# Designing a nanobody against a helical Staphylococcus protein

The site on this Staphylococcus cytosolic protein poses a mixed chemical problem. Its helices display leucines and tyrosines among glutamates, glutamines and other polar residues, so a binder has to cover greasy surface without burying charges that have no partner.

Target sequence, possibly a single domain: MFTTYKNINELENAYDEERKQLNDAFNQIDELRHQTRKKCEQMYDHFLYLKHKMNYSEDAMIRMTRIIESFDRETNQRIRHHEMKLEDYKDELRREYLKQSDRIEGDE

Starting nanobody (VHH), 119 residues: QVQLVESGGGLVQAGGTLKLSCAASGSISSFVRLAWYRQAPGKQRELVASIVDGFLISYADSVKGRFTISKDNAENTLYLRMNSLKPEDTAVYYCKASRIARGRALVYWGQGTQVTVSS

Predicted complex (target, then binder):
């Protein structure tokens, strides 16, 4: 349970603090997604350089491509999982804020 | 029901180091947000450092480069390593944890540990 507040200003300050931290976390997730794509592109470019220089077999080519695709798929799946957890948390924080806001305003 | 217990506070000279611990009575890996706050006498409680979703770390500008937040899932403990301590770091330090359980956002606070930095 979100800490029970008796003062609307304290509730709003607490909610704003959590939202600011979540926004920063979402920005860090976006940067992580960008860096993952950049890393995959670098790995593929380096592999193509080595293929031309070292005359790798078609079998080696397939194996290297599978490694890059597996890294891309696994990493993006983990990123999506974290993003979904943060979206759920964001939604539940908003619900708790509204619940406590209504309690404070309806205080009789 | 999760309980958070801070430890590792005390008196230290300026320039010194302390490591705070926050032991959780449940699995720390289930928390979405873990954070350290501090409150000096007569001041509002302020955020010091946080970990979101186990790896997304943020610091207050006043502690960047001096403090390090970390956690140990096996020991269910959140840490704050404080280096190059200054008298203005004197405060009660609190740990805070948030998670979703049964479709609810749940927030827990510890009771705090005193850190006093002498010149």
């Amino acid at each position: 349970m979100f800490t029970t507040y008796k003062n609307i200003n304290e509730l709003e300050n607490a909610y704003d603090e959590e939202r600011k931290q979540l926004n920063d976390a979402f920005n860090q997730i976006d940067e992580l997604r960008h860096q993952t794509r950049k890393k995959c592109e670098q790995m593929y470019d380096h592999f193509l350089y080595l293929k031309h220089k070292m005359n790798y077999s078609e079998d080696a080519m397939i194996r290297m491509t599978r490694i890059i695709e597996s890294f891309d798929r696994e990493t993006n799946q983990r990123i999506r999982h974290h993003e979904m957890k943060l979206e759920d948390y964001k939604d539940e924080l908003r619900r708790e804020y509204l619940k406590q806001s209504d309690r404070i305003e309806g205080d009789e | 029901q999760v309980q958070l217990v801070e430890s590792g506070g005390g008196l230290v000279q300026a320039g010194g180091t302390l490591k705070l611990s926050c032991a959780a009575s449940g699995s720390i890996s289930s928390f979405v947000r873990l954070a350290w706050y501090r409150q000096a006498p007569g001041k509002q409680r302020e955020l010091v450092a946080s970990i979101v979703d186990g790896f997304l770390i943020s610091y207050a500008d006043s502690v960047k480069g001096r403090f390090t937040i970390s956690k140990d899932n096996a020991e269910n403990t959140l840490y704050l390593r404080m280096n190059s301590l200054k008298p203005e770091d004197t405060a009660v330090y609190y740990c805070k944890a948030s998670r979703i359980a049964r479709g609810r956002a749940l927030v827990y606070w510890g009771q705090g540990t005193q850190v006093t930095v002498s010149s």

Residues are numbered sequentially along each chain, with no antibody numbering scheme. All structures and binding outcomes here are predictions from modelled interfaces, not measurements. Each round mutates the nanobody and compares it with the parent sequence, meaning the best design so far.

## Round 1: serine 50 to asparagine

Changing serine 50 to asparagine in CDR2 improves the modelled interface. Both side chains hydrogen-bond to the target's Gln21, but the longer amide may suit that partner better. The binder's Tyr37 also gains a hydrogen bond to the target's Glu17. Asn50 enters the parent sequence.

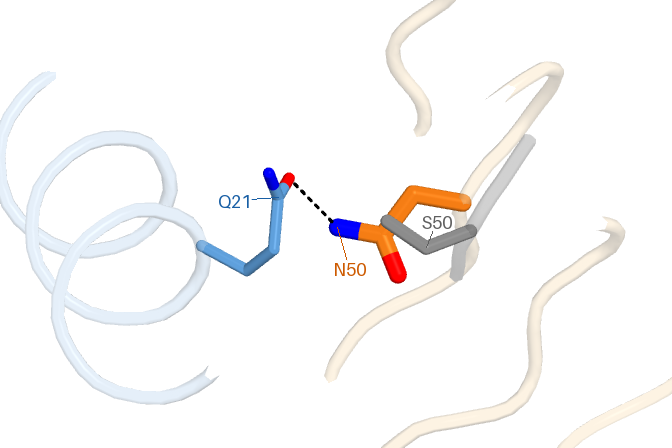
Serine 50 to asparagine beside Gln21, with the old side chain gray, the new one orange and target residues blue. The close-ups each come from a single predicted structure, whose polar contacts are dashed; the description keeps to bonds found in a majority of the models.

## Round 2: arginine 33 to lysine

Arginine 33 to lysine, in CDR1, is predicted to be strongly deleterious. The arginine forms a salt bridge with the target's Glu18 and lies against Gln21; with lysine, the nanobody cannot be placed reliably. Keeping the charge is apparently insufficient, and Arg33 stays.

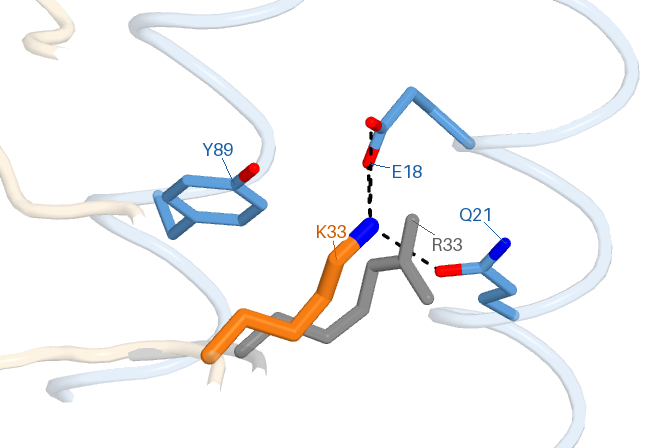
Arginine 33 to lysine, with the target's Glu18, Gln21 and Tyr89.

## Round 3: valine 32 to phenylalanine

Mutating valine 32 to phenylalanine in CDR1 is predicted to be neutral. Valine touches the target's Tyr89, and the larger ring extends to Lys85 and Leu86 too. Losses may offset this, as the binder's Val52 leaves Leu86 and its Arg104 loses a salt bridge to the target's Glu96. The parent sequence is unchanged.

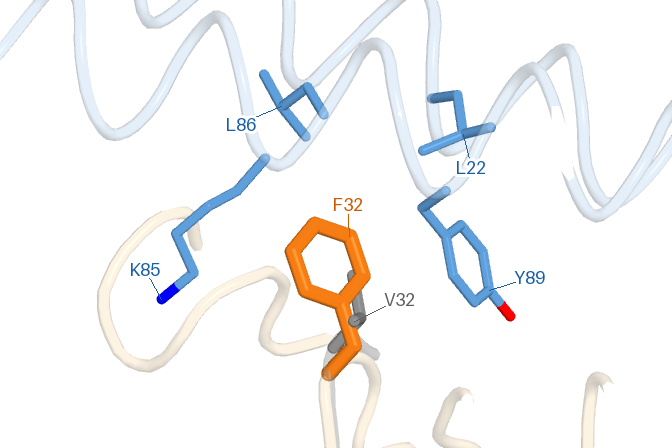
Valine 32 to phenylalanine among the target's Leu22, Lys85, Leu86 and Tyr89.

## Round 4: isoleucine 57 to serine

With isoleucine 57 changed to serine in CDR2, the design is a poorer predicted binder. Either residue only grazes the target's Gln28. The binder's Arg104 loses its salt bridge, but that also happens in neutral round 3, so the contacts do not explain the decline. Ile57 is retained.

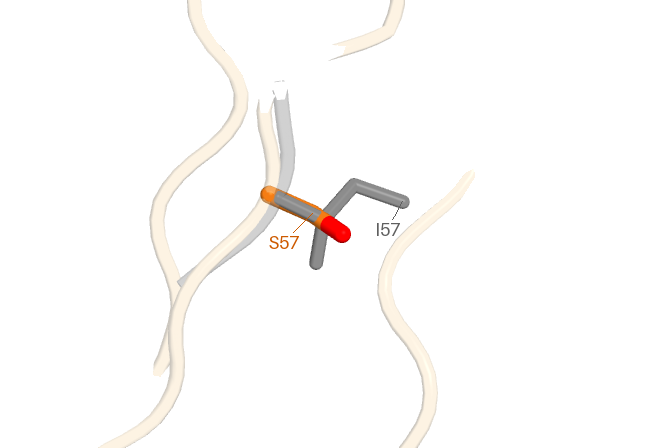
Isoleucine 57 to serine, with no target residue near enough to draw.

## Round 5: serine 58 to leucine and arginine 104 to lysine

Serine 58 to leucine in CDR2, combined with arginine 104 to lysine in CDR3, is predicted to weaken binding greatly. Ser58 sits at the fringe of the target's Gln21 and Gln28, while Arg104 pairs with Glu96 close to the like-charged Lys99. The mutant has no dependable binding geometry, and neither mutation can be singled out. Both are discarded.

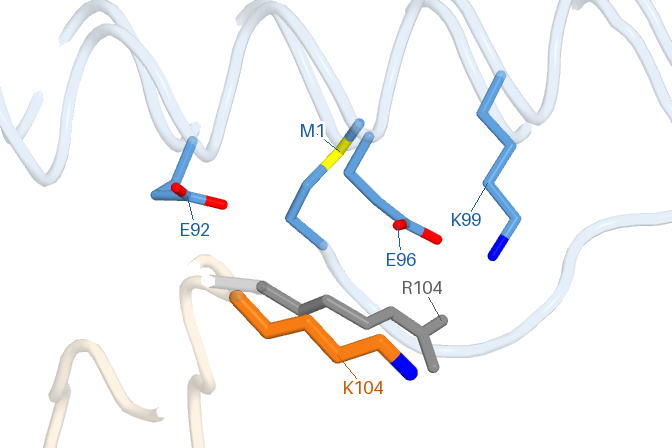
Arginine 104 to lysine, with the target's Met1, Glu92, Glu96 and Lys99.

## Round 6: isoleucine 100 to valine

Isoleucine 100 to valine, in CDR3, leaves predicted binding about the same. The shorter side chain gives up the target's Asp88 but still rests on Tyr89 and Glu92, suggesting that the extra reach matters little. The parent sequence keeps isoleucine.

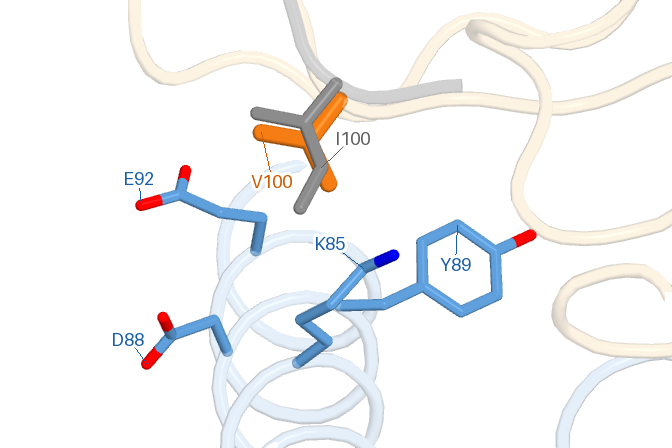
Isoleucine 100 to valine near the target's Lys85, Asp88, Tyr89 and Glu92.

## Round 7: lysine 96 to arginine

Replacing lysine 96 with arginine in CDR3 makes no real difference to the modelled interface. The salt bridge to the target's Glu18 survives with added packing, while the binder's Ser98 and Ala105 lose some of theirs. Either cation seems acceptable, and Lys96 remains.

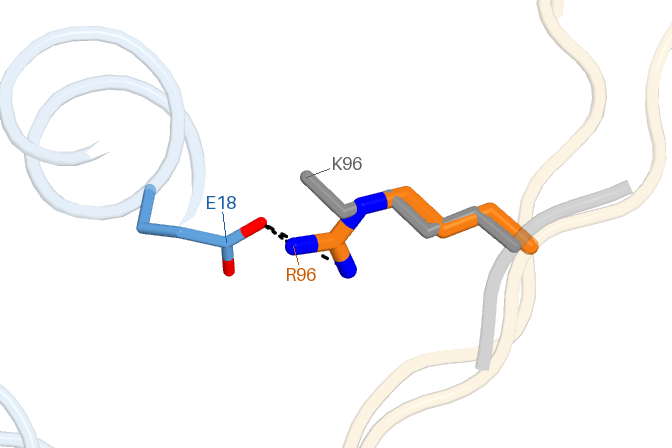
Lysine 96 to arginine beside the target's Glu18.

## Round 8: valine 52 to alanine

Trimming valine 52 to alanine in CDR2 is predicted to be neutral. Valine nestles against the target's Ala25 and Leu86, which alanine hardly reaches. The binder's Asn50 also loses its hydrogen bond, while its Asp53 gains packing with the target's Lys85. The valine contacts look dispensable, but the mutation is not adopted.

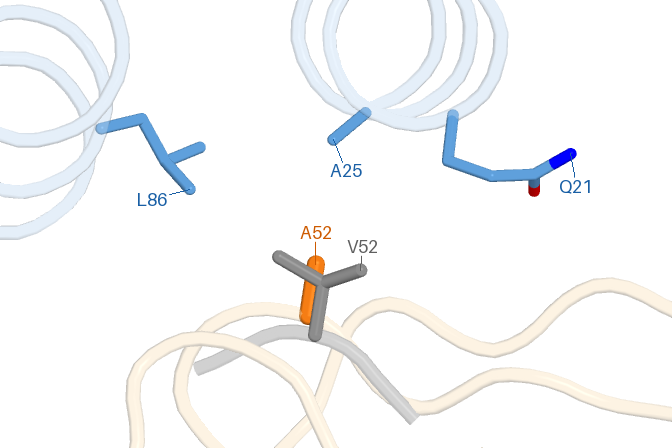
Valine 52 to alanine, with the target's Gln21, Ala25 and Leu86.

## Round 9: asparagine 50 to serine and alanine 101 to proline

Asparagine 50 to serine in CDR2, together with alanine 101 to proline in CDR3, gives a far poorer predicted binder. No credible complex emerges. Asn50 bonds to the target's Gln21, as serine does in the starting design, and Ala101 has no lasting target contact. Since this mutant differs from the start only by proline, a restricted CDR3 backbone is a plausible cause. Neither mutation is kept.

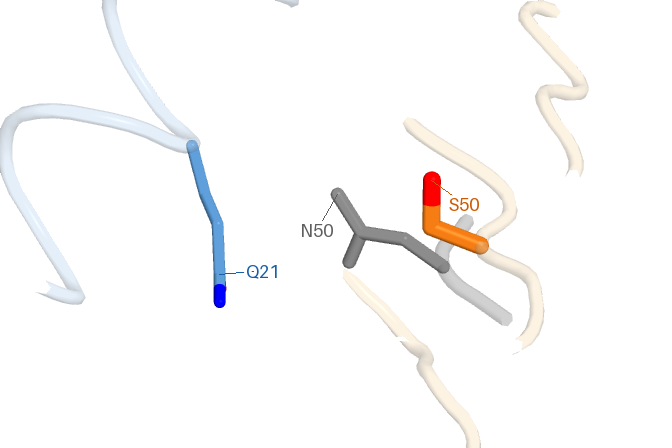
Asparagine 50 to serine beside the target's Gln21.

## Round 10: alanine 105 to tryptophan

When alanine 105 changes to tryptophan in CDR3, the modelled interface improves greatly. Alanine touches the target's Glu92 and Leu93. Tryptophan spreads across Tyr5, Ala14, Tyr15, Glu18, Leu93 and Glu96, hydrogen-bonds to Tyr89 and adds a backbone hydrogen bond with Glu96.

The indole probably fills a largely hydrophobic space between helices that a methyl group leaves open. Nearby, the target's Glu18 loses its salt bridge with the binder's Lys96 but gains a hydrogen bond from Ser98. Trp105 joins Asn50 in the parent sequence.

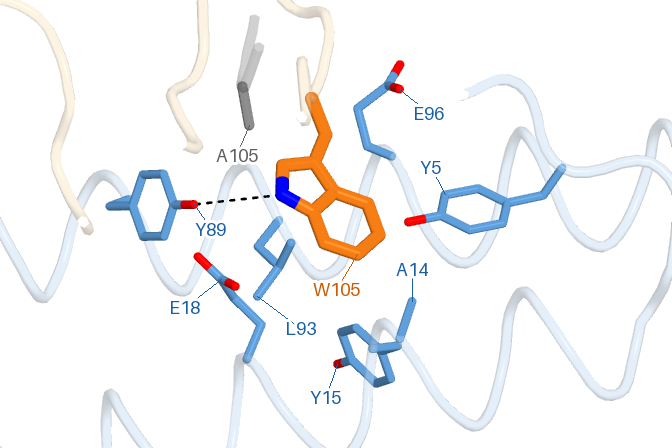
Alanine 105 to tryptophan among the target's Tyr5, Ala14, Tyr15, Glu18, Tyr89, Leu93 and Glu96.

## Round 11: leucine 56 to glutamate

Leucine 56 to glutamate, in CDR2, is predicted to weaken binding severely. Leucine covers the target's Ala25, Gln28 and Ile29, whereas the mutant yields no trustworthy placement. Burying a carboxylate on this mostly nonpolar patch is probably costly. Leu56 stays.

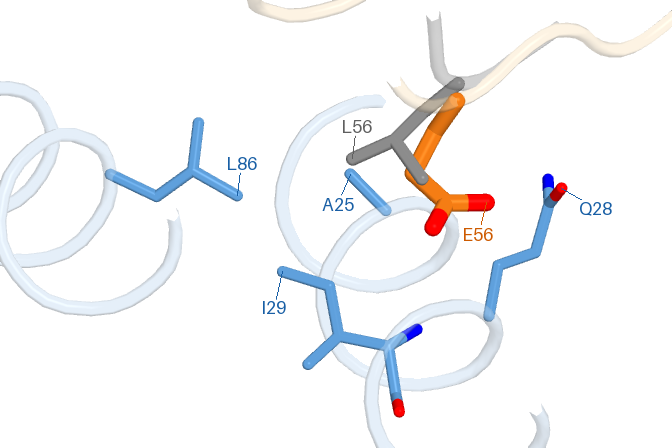
Leucine 56 to glutamate, with the target's Ala25, Gln28, Ile29 and Leu86.

## Round 12: serine 98 to aspartate

After serine 98 is mutated to aspartate in CDR3, the modelled interface deteriorates sharply. Serine hydrogen-bonds to the target's Glu18 and Tyr89, but aspartate merely brushes Tyr89. The nanobody shifts, its Arg33 trading packing on Glu18 and Gln21 for Tyr89. Repulsion from Glu18 is a likely reason, and the mutation is dropped.

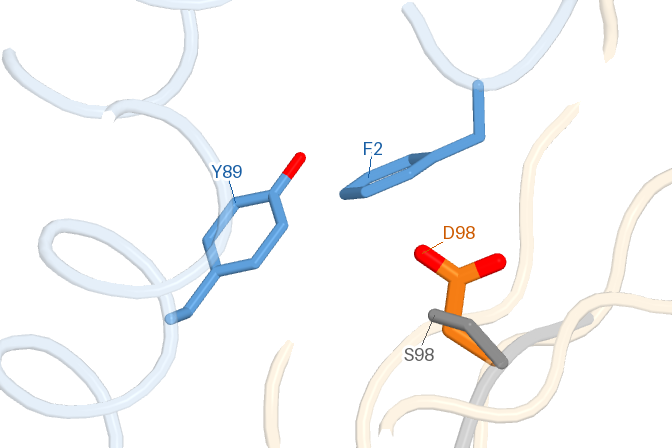
Serine 98 to aspartate near the target's Phe2 and Tyr89, with the old binder laid onto the new pose.

## Round 13: phenylalanine 55 to glycine

The phenylalanine 55 to glycine mutant, altered in CDR2, is predicted to bind much more weakly. The ring's contact with the target's His82 disappears, as does the backbone hydrogen bond between the binder's Trp105 and the target's Glu96. Lost packing and a more flexible loop could both contribute. Phe55 is retained.

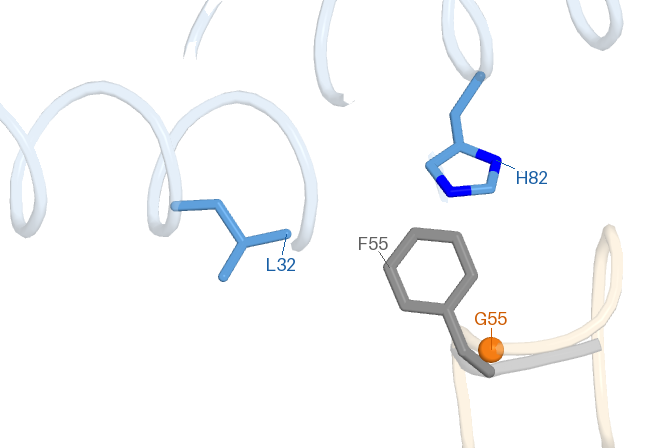
Phenylalanine 55 to glycine, with the target's Leu32 and His82.

## Round 14: aspartate 53 to histidine

Aspartate 53 to histidine, also in CDR2, is predicted to be highly deleterious. Histidine preserves the hydrogen bond to the target's His82 and touches His82, Lys85 and Leu86, but lacks aspartate's salt bridge to Lys85. That points to the negative charge as important, and Asp53 stays.

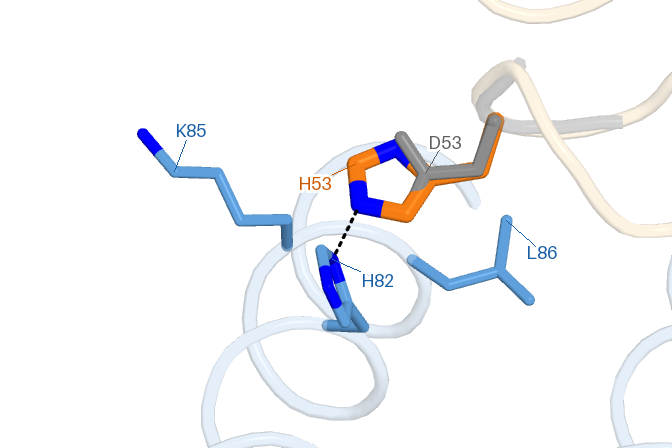
Aspartate 53 to histidine beside the target's His82, Lys85 and Leu86.

## Round 15: valine 32 to phenylalanine and arginine 104 to glutamine

Valine 32 to phenylalanine in CDR1, paired with arginine 104 to glutamine in CDR3, is predicted to strengthen binding. Phe32 extends valine's contact with the target's Tyr89 to Leu22, Lys85 and Leu86. Arg104 by now only skims the target's Phe2 and Glu96, so glutamine, still grazing Glu96, sacrifices little.

Phe32 alone is neutral in round 3, before Trp105 is present, so the gain could come from either mutation or from their context. Both enter the parent sequence.

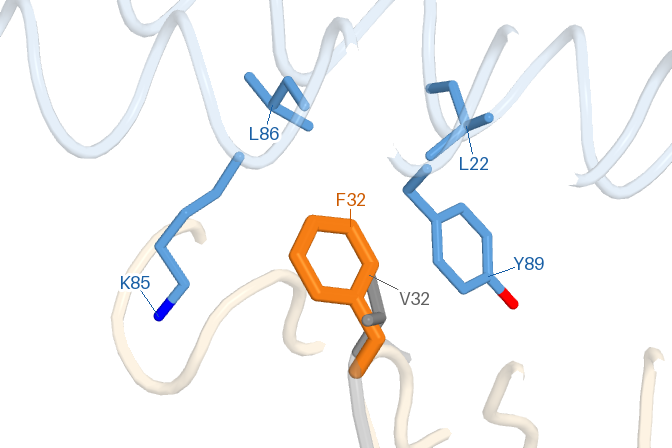
Valine 32 to phenylalanine, with the target's Leu22, Lys85, Leu86 and Tyr89.

## Round 16: arginine 33 to threonine and serine 98 to alanine

Combining arginine 33 to threonine in CDR1 with serine 98 to alanine in CDR3 is predicted to be neutral. Threonine replaces the salt bridge to the target's Glu18 with a hydrogen bond, and alanine gives up serine's bonds to Glu18 and Tyr89. The binder's Lys96 regains its bridge to Glu18, perhaps compensating. Arginine is therefore not essential in this setting, though the earlier lysine result remains unexplained. The parent sequence stands.

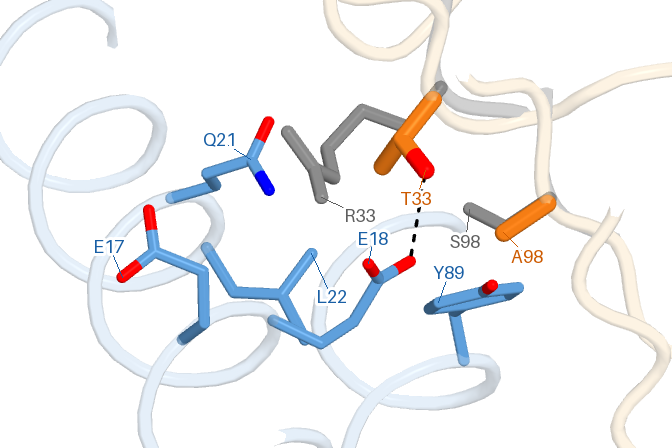
Arginine 33 to threonine and serine 98 to alanine, with the target's Glu17, Glu18, Gln21, Leu22 and Tyr89.

## Round 17: phenylalanine 32 to leucine and leucine 56 to valine

With phenylalanine 32 to leucine in CDR1 and leucine 56 to valine in CDR2, the modelled interface deteriorates. Leu32 keeps only the target's Tyr89, losing Leu22, Lys85 and Leu86. Val56 still meets Ala25, Gln28 and Ile29, but neighbouring Ile57 loses a backbone hydrogen bond with the target's Gln28. Either smaller side chain could be responsible, and neither is kept.

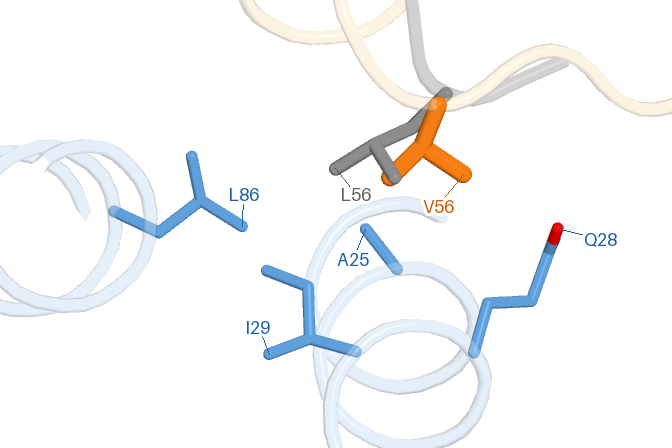
Leucine 56 to valine, with the target's Ala25, Gln28, Ile29 and Leu86.

## The resulting design

The best design comes from round 15 and carries Phe32, Asn50, Gln104 and Trp105. It is predicted to bind far more tightly than the starting nanobody, through a confidently modelled interface.

Final sequence: QVQLVESGGGLVQAGGTLKLSCAASGSISSFFRLAWYRQAPGKQRELVANIVDGFLISYADSVKGRFTISKDNAENTLYLRMNSLKPEDTAVYYCKASRIARGQWLVYWGQGTQVTVSS

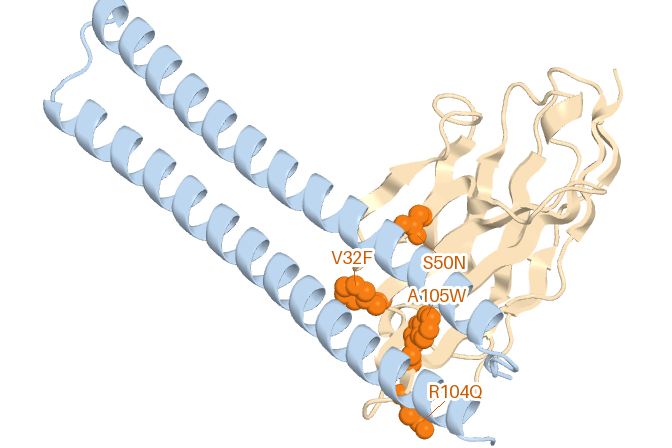
The final complex, with the target pale blue, the binder pale orange and side chains that differ from the start as orange spheres.

## What this target wants from a binder

The predictions most clearly favor a large aromatic at binder position 105, where tryptophan covers the target's Ala14, Tyr15 and Leu93. In CDR2 they favor an amide at 50 facing the target's Gln21, an acid at 53 for Lys85, a ring at 55 against His82 and a hydrophobic residue at 56 over Ala25 and Ile29. Phe32 and Gln104 are favored as a pair.

The target's Glu18 appears to want cationic or hydrogen-bonding partners, with some freedom in how binder positions 33, 96 and 98 supply them. Smaller side chains are tolerated at 52 and 100. The predictions argue against acids at 56 or 98, lysine at 33, histidine at 53, glycine at 55, serine at 57 and probably proline at 101.